# Mutating a minibinder along a strand of ecotin

The starting design was an 85-residue minibinder that sat with its fourth strand paired against a strand of ecotin from Chryseobacterium lacus, while a loop and a helix covered the adjoining surface. All structures were computer models, and binding effects were predicted from them rather than measured.

Target sequence: MKLKKTFLSIATLFSLSTIAQTEPKYPELTQNMKRVDLLIPKIQDPENYRVEVRFGTEVKISECENTRSFDFNIKNLKKDFGLPNRYMYYYIGENQPIQILTFTETKECNPDKQITKKVLSDQNIFIENIATQPTPFFIPKTWTVEYRLWKVHTDFKTAK

Starting binder: QQLEEEFDLDDGPRLRIEFEQEAEPDQRLISLRLILEEEEDGEERERTARLIILYAPDFEISEEELEDIIEDHVERFRRFFRRRR

Predicted starting complex, target first:
């Protein structure tokens, strides 16, 4: 009885530890969400790099319309850690509206023709973590994640 | 369902907003036409932009959130066309 009780308590702690050994506990995916993993190839000197991330989605607009971006509020991007390993992940709530401003152009165009255009987030983020494990992004199914690396070009110099 | 609201911009052009909401229950789109009306040398000019709001299929956007989104974009739209101030 006492050993069984201790085993259940230890099993609970070991179960959390066992889960951590294979994969951290991440949010459950809903029907409208997906997981996209960002894995940066191994870098020998990661302190000299920054990772820029932007999001994309698609919108159907008239051939006579133009747009470049959708409104992205960086405050809606949540950052948290998967337990028990504390691996970082990012999350965008599925209930956040996407706001796209389009303009009518004066070029020759067919106003009745619809086109699908990719729009990019109007604010990019920089992530500090160049980890050896994937960094998950939990985002709406219709979104994409794009990234690029920035490298330090020169050291600090004293202005003269 | 179409709703119309009209806004006067200071001493400048008049801003009109037309709501174009998709009628289907499964469509998760609200479209707003932003129409800036100007008079120049007795000619009436219109510049049109469209604000498209996409949201999750099982989500209802609150009136407060919709009003906030509209207010933010009305201000951006006013600044974009405020050349003669």
């Amino acid at each position: 009885m006492k050993l069984k009780k201790t085993f259940l308590s230890i099993a609970t702690l070991f179960s959390l530890s066992t889960i951590a050994q294979t994969e951290p506990k991440y949010p459950e995916l809903t029907q409208n969400m997906k997981r996209v993993d960002l894995l940066i190839p191994k870098i020998q000197d990661p302190e000299n790099y920054r990772v820029e991330v932007r999001f994309g989605t698609e919108v159907k607009i008239s051939e006579c319309e133009n747009t470049r971006s959708f409104d992205f509020n960086i405050k809606n991007l949540k950052k948290d850690f998967g337990l028990p390993n504390r691996y970082m992940y990012y999350y965008i709530g599925e209930n956040q509206p996407i706001q796209i401003l389009t303009f009518t152009e004066t070029k020759e165009c067919n106003p009745d023709k619809q086109i699908t255009k990719k729009v990019l987030s109007d604010q990019n983020i920089f992530i500090e973590n160049i980890a050896t494990q994937p960094t998950p992004f939990f985002i709406p199914k219709t979104w994409t994640v794009e990234y690029r690396l920035w490298k330090v070009h020169t050291d600090f110099k004293t202005a003269k | 369902q179409q709703l119309e609201e009209e806004f006067d911009l200071d001493d400048g052009p008049r801003l009109r907003i037309e709501f174009e909401q998709e009628a289907e229950p499964d469509q998760r789109l609200i479209s707003l036409r932003l129409i800036l009306e100007e008079e120049e040398d007795g000619e009436e000019r219109e510049r049109t932009a469209r604000l498209i709001i996409l949201y999750a299929p099982d989500f209802e956007i609150s009136e407060e959130e919709l009003e906030d989104i509209i207010e933010d974009h009305v201000e951006r739209f006013r600044r974009f066309f405020r050349r003669r101030r």

Binder residues Arg50, Ile52 and Leu54 made backbone hydrogen bonds with ecotin Thr102, Ile100 and Ile98, respectively. Salt bridges joined Arg50 to ecotin Glu65 and Arg76 to ecotin Asp71. Below, residues belong to the binder unless assigned to ecotin, and the parent is the best design at that point.

## Leu51 to Tyr and Ile69 to Asn

The variant with Leu51 to Tyr and Ile69 to Asn roughly kept its predicted affinity. On the pairing strand, tyrosine rested against ecotin Gln99, which leucine had only grazed. The helix lost Ile69's packing on ecotin Pro97 and Gln99, along with His73's contacts, so gains and losses may have cancelled. The parent stayed.

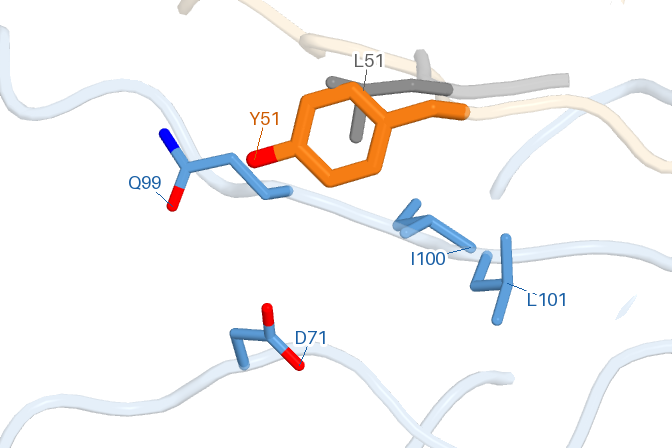
Leu51 to Tyr, with the old side chain gray, the new one orange, and ecotin Asp71, Gln99, Ile100 and Leu101 blue. In every panel, a dashed line is a polar contact in that particular model; the text follows the consensus of the predictions, so the two can differ.

## Leu51 to Asp and Ile61 to Ser

With Leu51 to Asp and Ile61 to Ser, recognition of ecotin was predicted to deteriorate sharply. Leu51 had brushed ecotin residues 99 to 101, and loop residue Ile61 had brushed ecotin Pro97. No reliable pose emerged. A charge beside that largely nonpolar stretch may have been costly, though the serine could share responsibility.

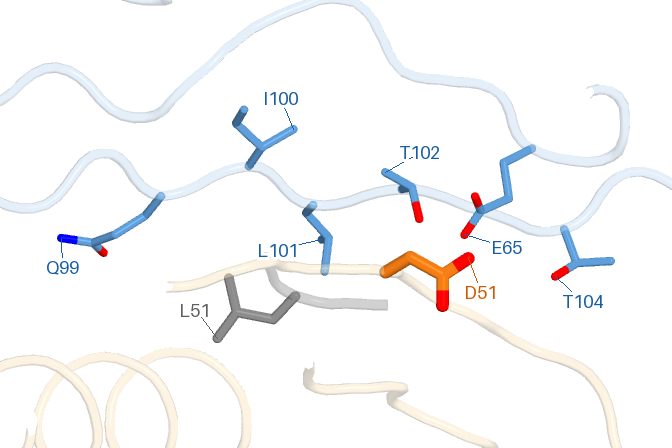
Leu51 to Asp, laid onto the parent's pose, near ecotin Gln99, Ile100, Leu101 and Thr102.

## Leu54 to Asn and Phe59 to Ile

Relative to the parent, Leu54 to Asn and Phe59 to Ile made a poorer predicted binder. Leu54 had packed against ecotin Ile100, and loop residue Phe59 against ecotin Asn95. The variant could not be placed confidently. Asparagine, polar and a weak strand former, plausibly suited the pairing strand less well.

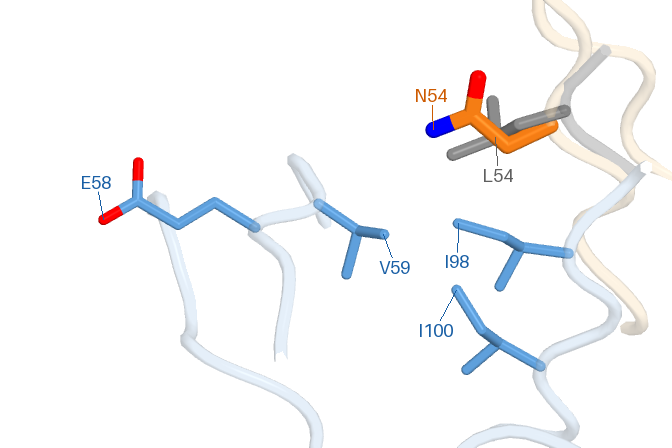
Leu54 to Asn beside ecotin Val59, Ile98 and Ile100.

## Leu51 to Ala and Glu65 to Asp

The design carrying Leu51 to Ala and Glu65 to Asp lost predicted affinity. Alanine still skimmed the target strand, but the shorter acid on the helix no longer reached ecotin Pro97, and His73 lost its hydrogen bond to ecotin Asp71. A looser helix may have outweighed new strand contacts from Thr48 and Leu54.

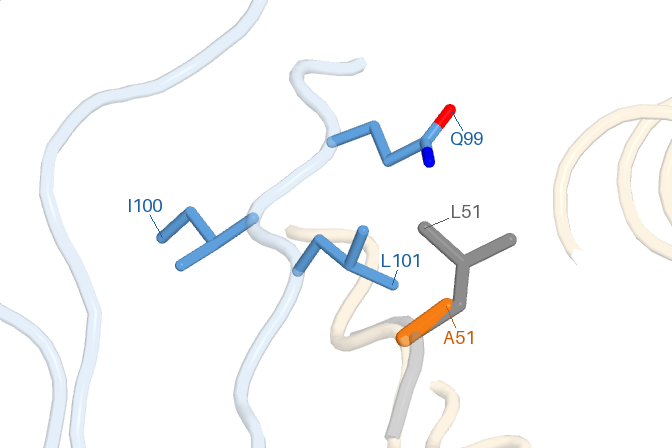
Leu51 to Ala opposite ecotin Gln99, Ile100 and Leu101.

## Leu51 to Met and Asp58 to His

Modelled recognition deteriorated with Leu51 to Met and Asp58 to His. Methionine kept the strand position nonpolar, and histidine removed a negative loop charge near ecotin Glu94, yet no dependable pose resulted. The parent's contacts did not explain the loss.

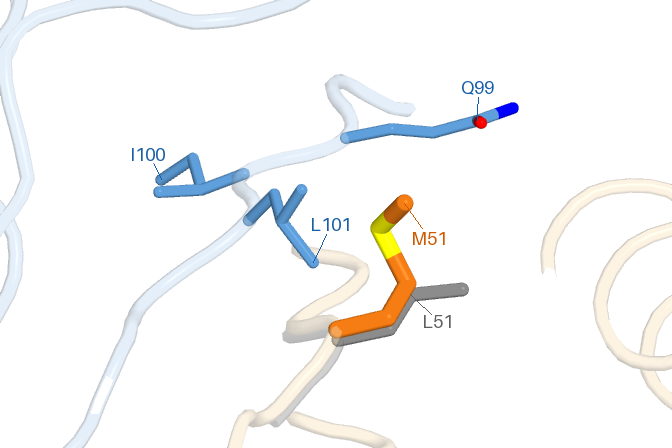
Leu51 to Met with ecotin Gln99, Ile100 and Leu101.

## Tyr55 to Ile and Arg76 to Trp

Tyr55 to Ile and Arg76 to Trp gave a predicted binder about equivalent to the parent, which was retained. Isoleucine preserved the strand's contact with ecotin Pro97. On the helix, tryptophan exchanged the salt bridge to ecotin Asp71 for packing on ecotin Leu101 and Phe103, possibly an even trade.

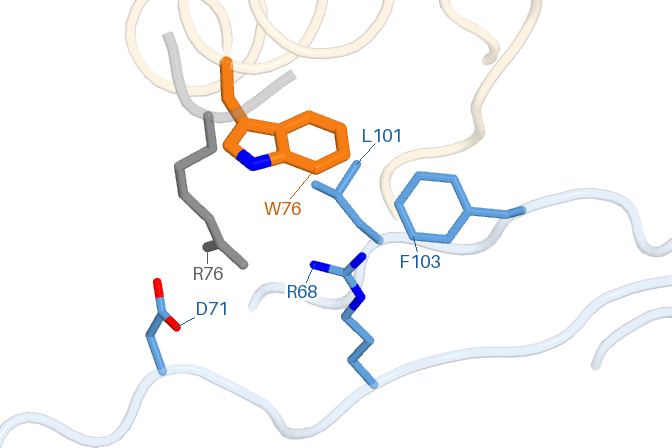
Arg76 to Trp among ecotin Arg68, Asp71, Leu101 and Phe103.

## Leu51 to Lys and Ile52 to Val

The variant with Leu51 to Lys and Ile52 to Val suffered a large loss of predicted affinity. Its pose was uncertain. Lysine put a charge beside ecotin residues 99 to 101, as aspartate had, while valine trimmed a side chain that had leaned on ecotin Val59. Either could have unsettled the strand pairing.

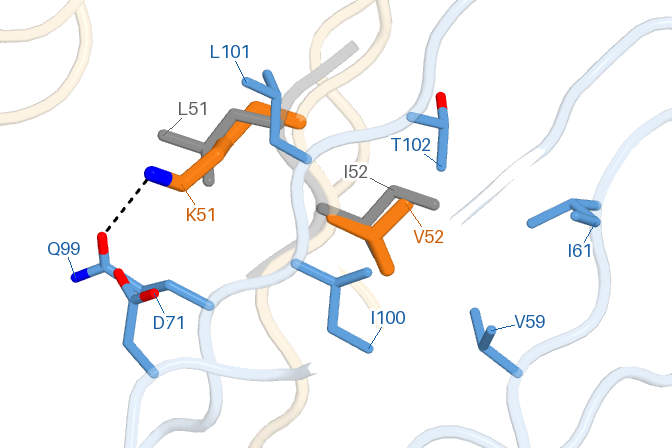
Leu51 to Lys and Ile52 to Val near ecotin Val59, Gln99, Ile100 and Leu101.

## Thr48 to Arg and His73 to Asn

With Thr48 to Arg and His73 to Asn, recognition was predicted to improve. Strand position 48 went from a glancing contact to a hydrogen bond, through its backbone, with ecotin Thr104. On the helix, histidine had bonded to ecotin Asp71 and rested on ecotin Gln99; asparagine instead hydrogen-bonded to that glutamine, a natural partner for an amide. Either new bond may have helped, and this design became the parent.

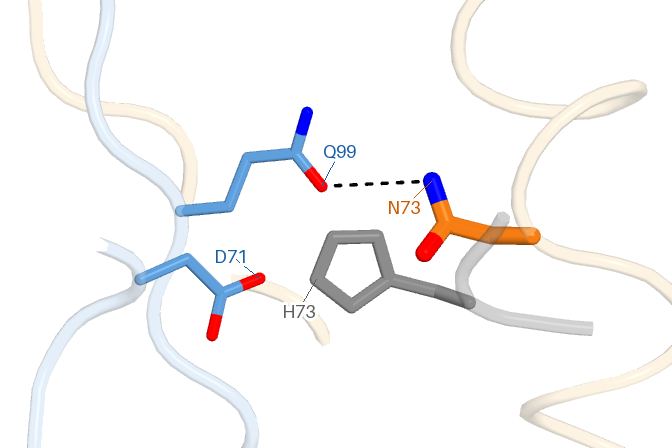
His73 to Asn with ecotin Asp71 and Gln99.

## Leu29 to Arg and Phe59 to Tyr

Relative to the parent, Leu29 to Arg and Phe59 to Tyr made a better predicted binder. Leucine on the third strand had made no lasting contact, whereas the longer arginine donated a hydrogen bond to the backbone of ecotin Lys60. Tyr59 and Ile61 both settled against ecotin Pro97, suggesting a better seated loop, as aromatic rings stack well on proline. Both mutations were carried forward.

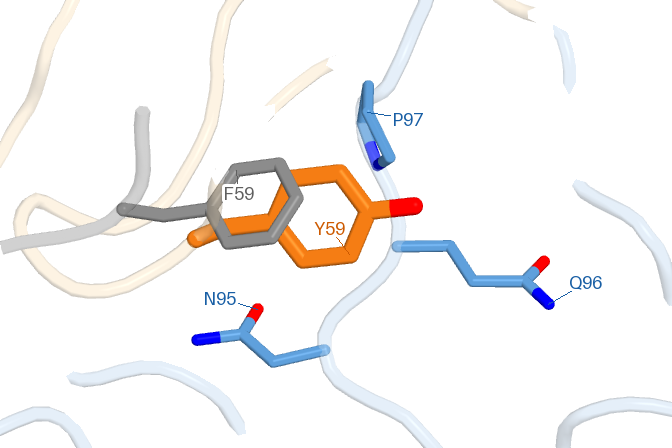
Phe59 to Tyr beside ecotin Asn95, Gln96 and Pro97.

## Arg50 to His and Phe80 to Tyr

The design with Arg50 to His and Phe80 to Tyr gained predicted affinity. Histidine kept the backbone pairing with ecotin Thr102, hydrogen-bonded to ecotin Glu65 and packed against both, while Arg33 took over the salt bridge. On the helix, Tyr80 met ecotin Phe103, where phenylalanine had lacked a steady contact. Both sites may have contributed, and this design became the parent.

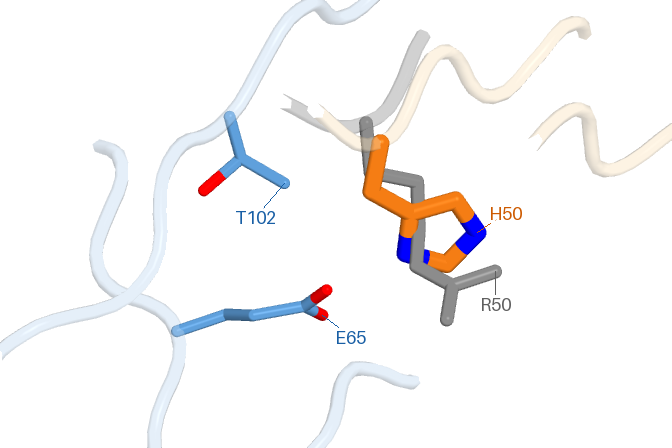
Arg50 to His with ecotin Glu65 and Thr102.

## Arg33 to Phe and Glu39 to Arg

Computed recognition deteriorated with Arg33 to Phe and Glu39 to Arg. Both lay on the third strand, where position 39 held no steady contact before or after. Phenylalanine gave up the salt bridge to ecotin Glu65, the likelier cause.

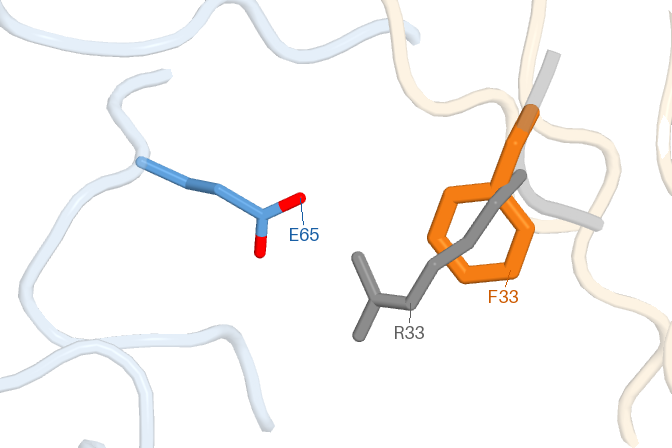
Arg33 to Phe near ecotin Glu65.

## Ile30 to Leu and Glu65 to Arg

Ile30 to Leu and Glu65 to Arg produced a roughly equivalent predicted binder. Strand position 30 stayed out of the interface, and helix position 65 merely shifted a faint contact from ecotin Pro97 to ecotin Gln99, which may explain why reversing its charge was tolerated. Neither mutation was kept.

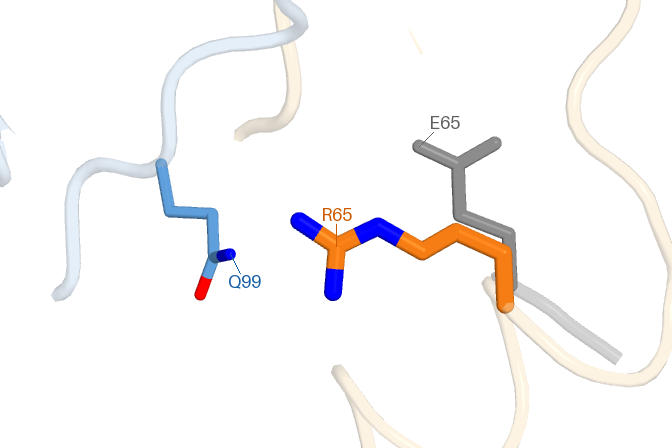
Binder Glu65 to Arg near ecotin Gln99, with the parent laid onto the new pose.

## Pro57 to Asn and Phe77 to Trp

The variant with Pro57 to Asn and Phe77 to Trp lost predicted affinity. In the loop, asparagine stayed against ecotin Asn32 and added a hydrogen bond to ecotin Asn95. However, helix positions 77 and 81 both lost hold of ecotin Phe103, suggesting that tryptophan was too bulky there.

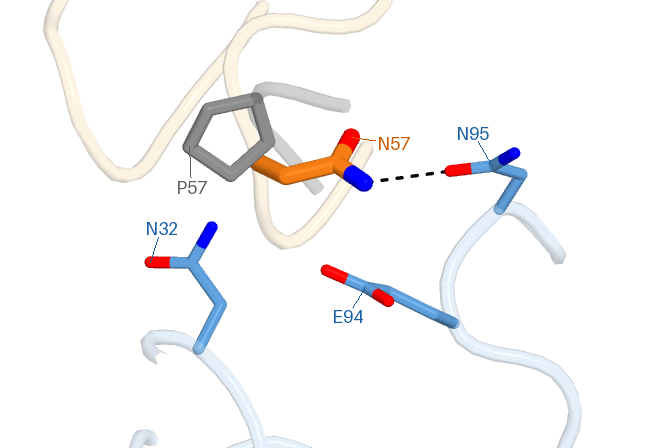
Pro57 to Asn among ecotin Asn32, Glu94 and Asn95.

## Pro57 to Leu and Phe77 to Ile

With Pro57 to Leu and Phe77 to Ile, recognition was predicted to continue much as before. Leucine dropped the loop contact with ecotin Asn32, while isoleucine reached both Leu101 and Phe103 of ecotin, perhaps compensating. Position 77 apparently did not require a ring. The parent stayed.

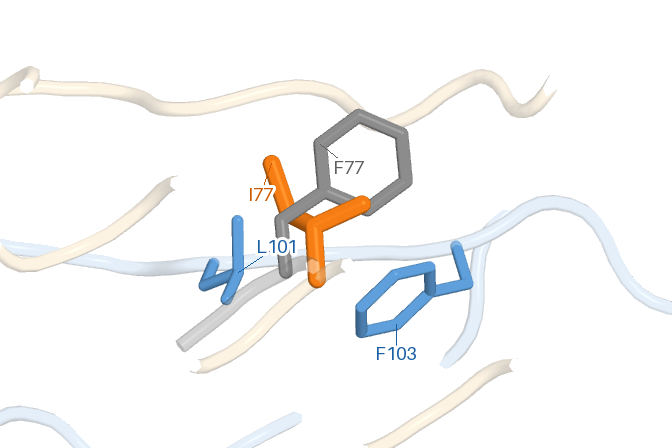
Phe77 to Ile beside ecotin Leu101 and Phe103.

## Ala49 to Arg and Arg76 to Glu

Compared with the parent, Ala49 to Arg and Arg76 to Glu made a poorer predicted binder. Strand position 49 shifted from ecotin Phe103 to ecotin Leu101, and Phe77 also left that phenylalanine. Glu76 lost the salt bridge to ecotin Asp71 and the packing on ecotin Leu101. Crowding and charge repulsion were both plausible causes.

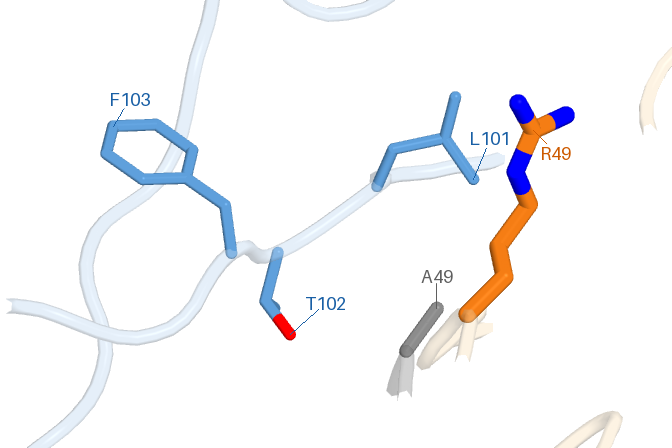
Ala49 to Arg with ecotin Leu101, Thr102 and Phe103.

## Leu54 to Ile and Asp58 to Asn

The design carrying Leu54 to Ile and Asp58 to Asn lost modelled affinity. Isoleucine kept the strand pairing and the contact with ecotin Val59, adding packing on ecotin Ile98, and Asn58 preserved a hydrogen bond to ecotin Asn32. His50 and Ala56 lost some packing, but the mutated residues' own contacts offered no explanation.

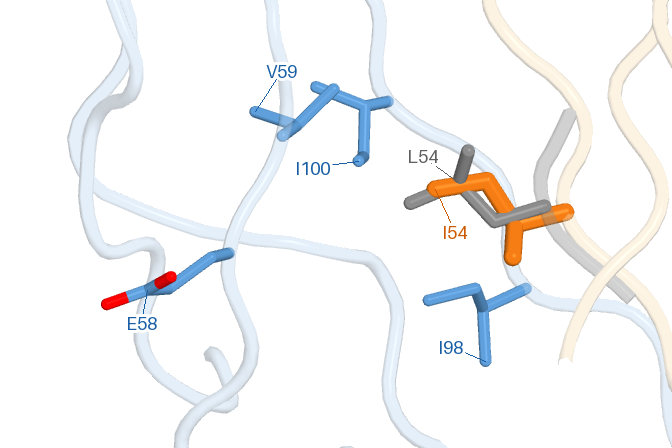
Leu54 to Ile near ecotin Val59, Ile98 and Ile100.

## Arg29 to Glu and Arg76 to Tyr

With Arg29 to Glu and Arg76 to Tyr, recognition was expected to deteriorate. Glutamate could not donate arginine's hydrogen bond to the backbone of ecotin Lys60. Tyrosine gave up the salt bridge and lay on ecotin Leu101 and Phe103. Tryptophan had made a similar trade without net loss in an earlier pair, pointing tentatively to position 29.

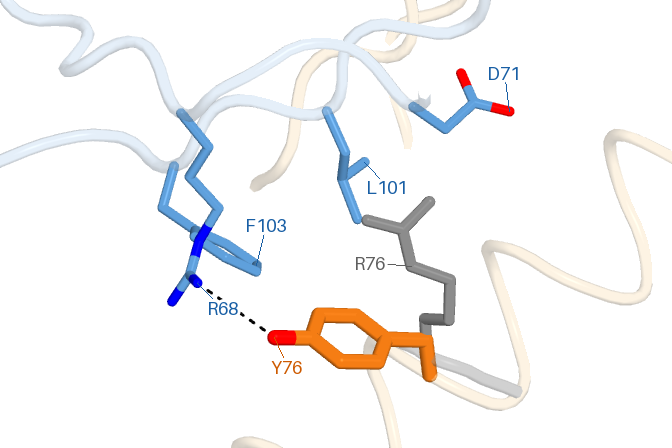
Arg76 to Tyr among ecotin Arg68, Asp71, Leu101 and Phe103.

## The resulting design and what ecotin wants

The best design combined Leu29 to Arg, Thr48 to Arg, Arg50 to His, Phe59 to Tyr, His73 to Asn and Phe80 to Tyr. It was predicted to bind far better than the start, with a confidently modelled interface.

Final binder: QQLEEEFDLDDGPRLRIEFEQEAEPDQRRISLRLILEEEEDGEERERRAHLIILYAPDYEISEEELEDIIEDNVERFRRYFRRRR

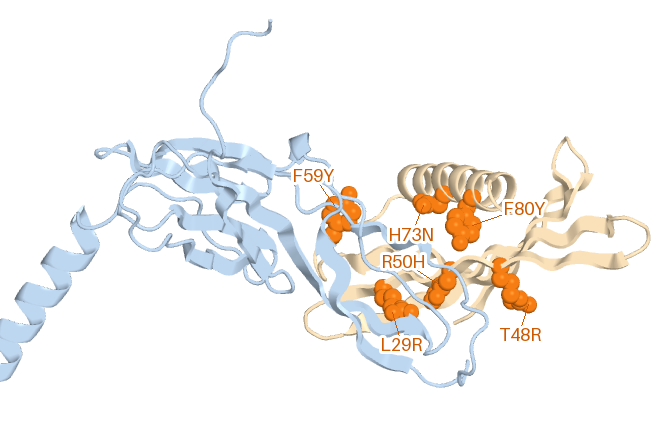
The final complex, with ecotin pale blue, the binder pale orange and side chains differing from the start as orange spheres.

The predictions favored a strand paired through positions 50, 52 and 54, with histidine at 50 against ecotin Glu65 and Thr102, and nonpolar Ile52 and Leu54 against ecotin Val59. Around it, they favored covering ecotin Phe103 with small Ala49 and hydrophobic or aromatic residues at 77, 80 and 81, and covering ecotin Pro97 with Tyr55, Tyr59 and Ile61. The preferred polar links ran from Arg29 to the backbone of ecotin Lys60, Arg33 to ecotin Glu65, and Asn73 to ecotin Gln99. Arg76 suited ecotin Asp71, although tryptophan was tolerated.

The predictions argued most strongly against designs with a charge at 51. They also disfavored those with an acid at 29 or 76, arginine at 49, tryptophan at 77, phenylalanine at 33, or asparagine or isoleucine at 54. Because mutations always came in pairs, each single-position preference remained an inference.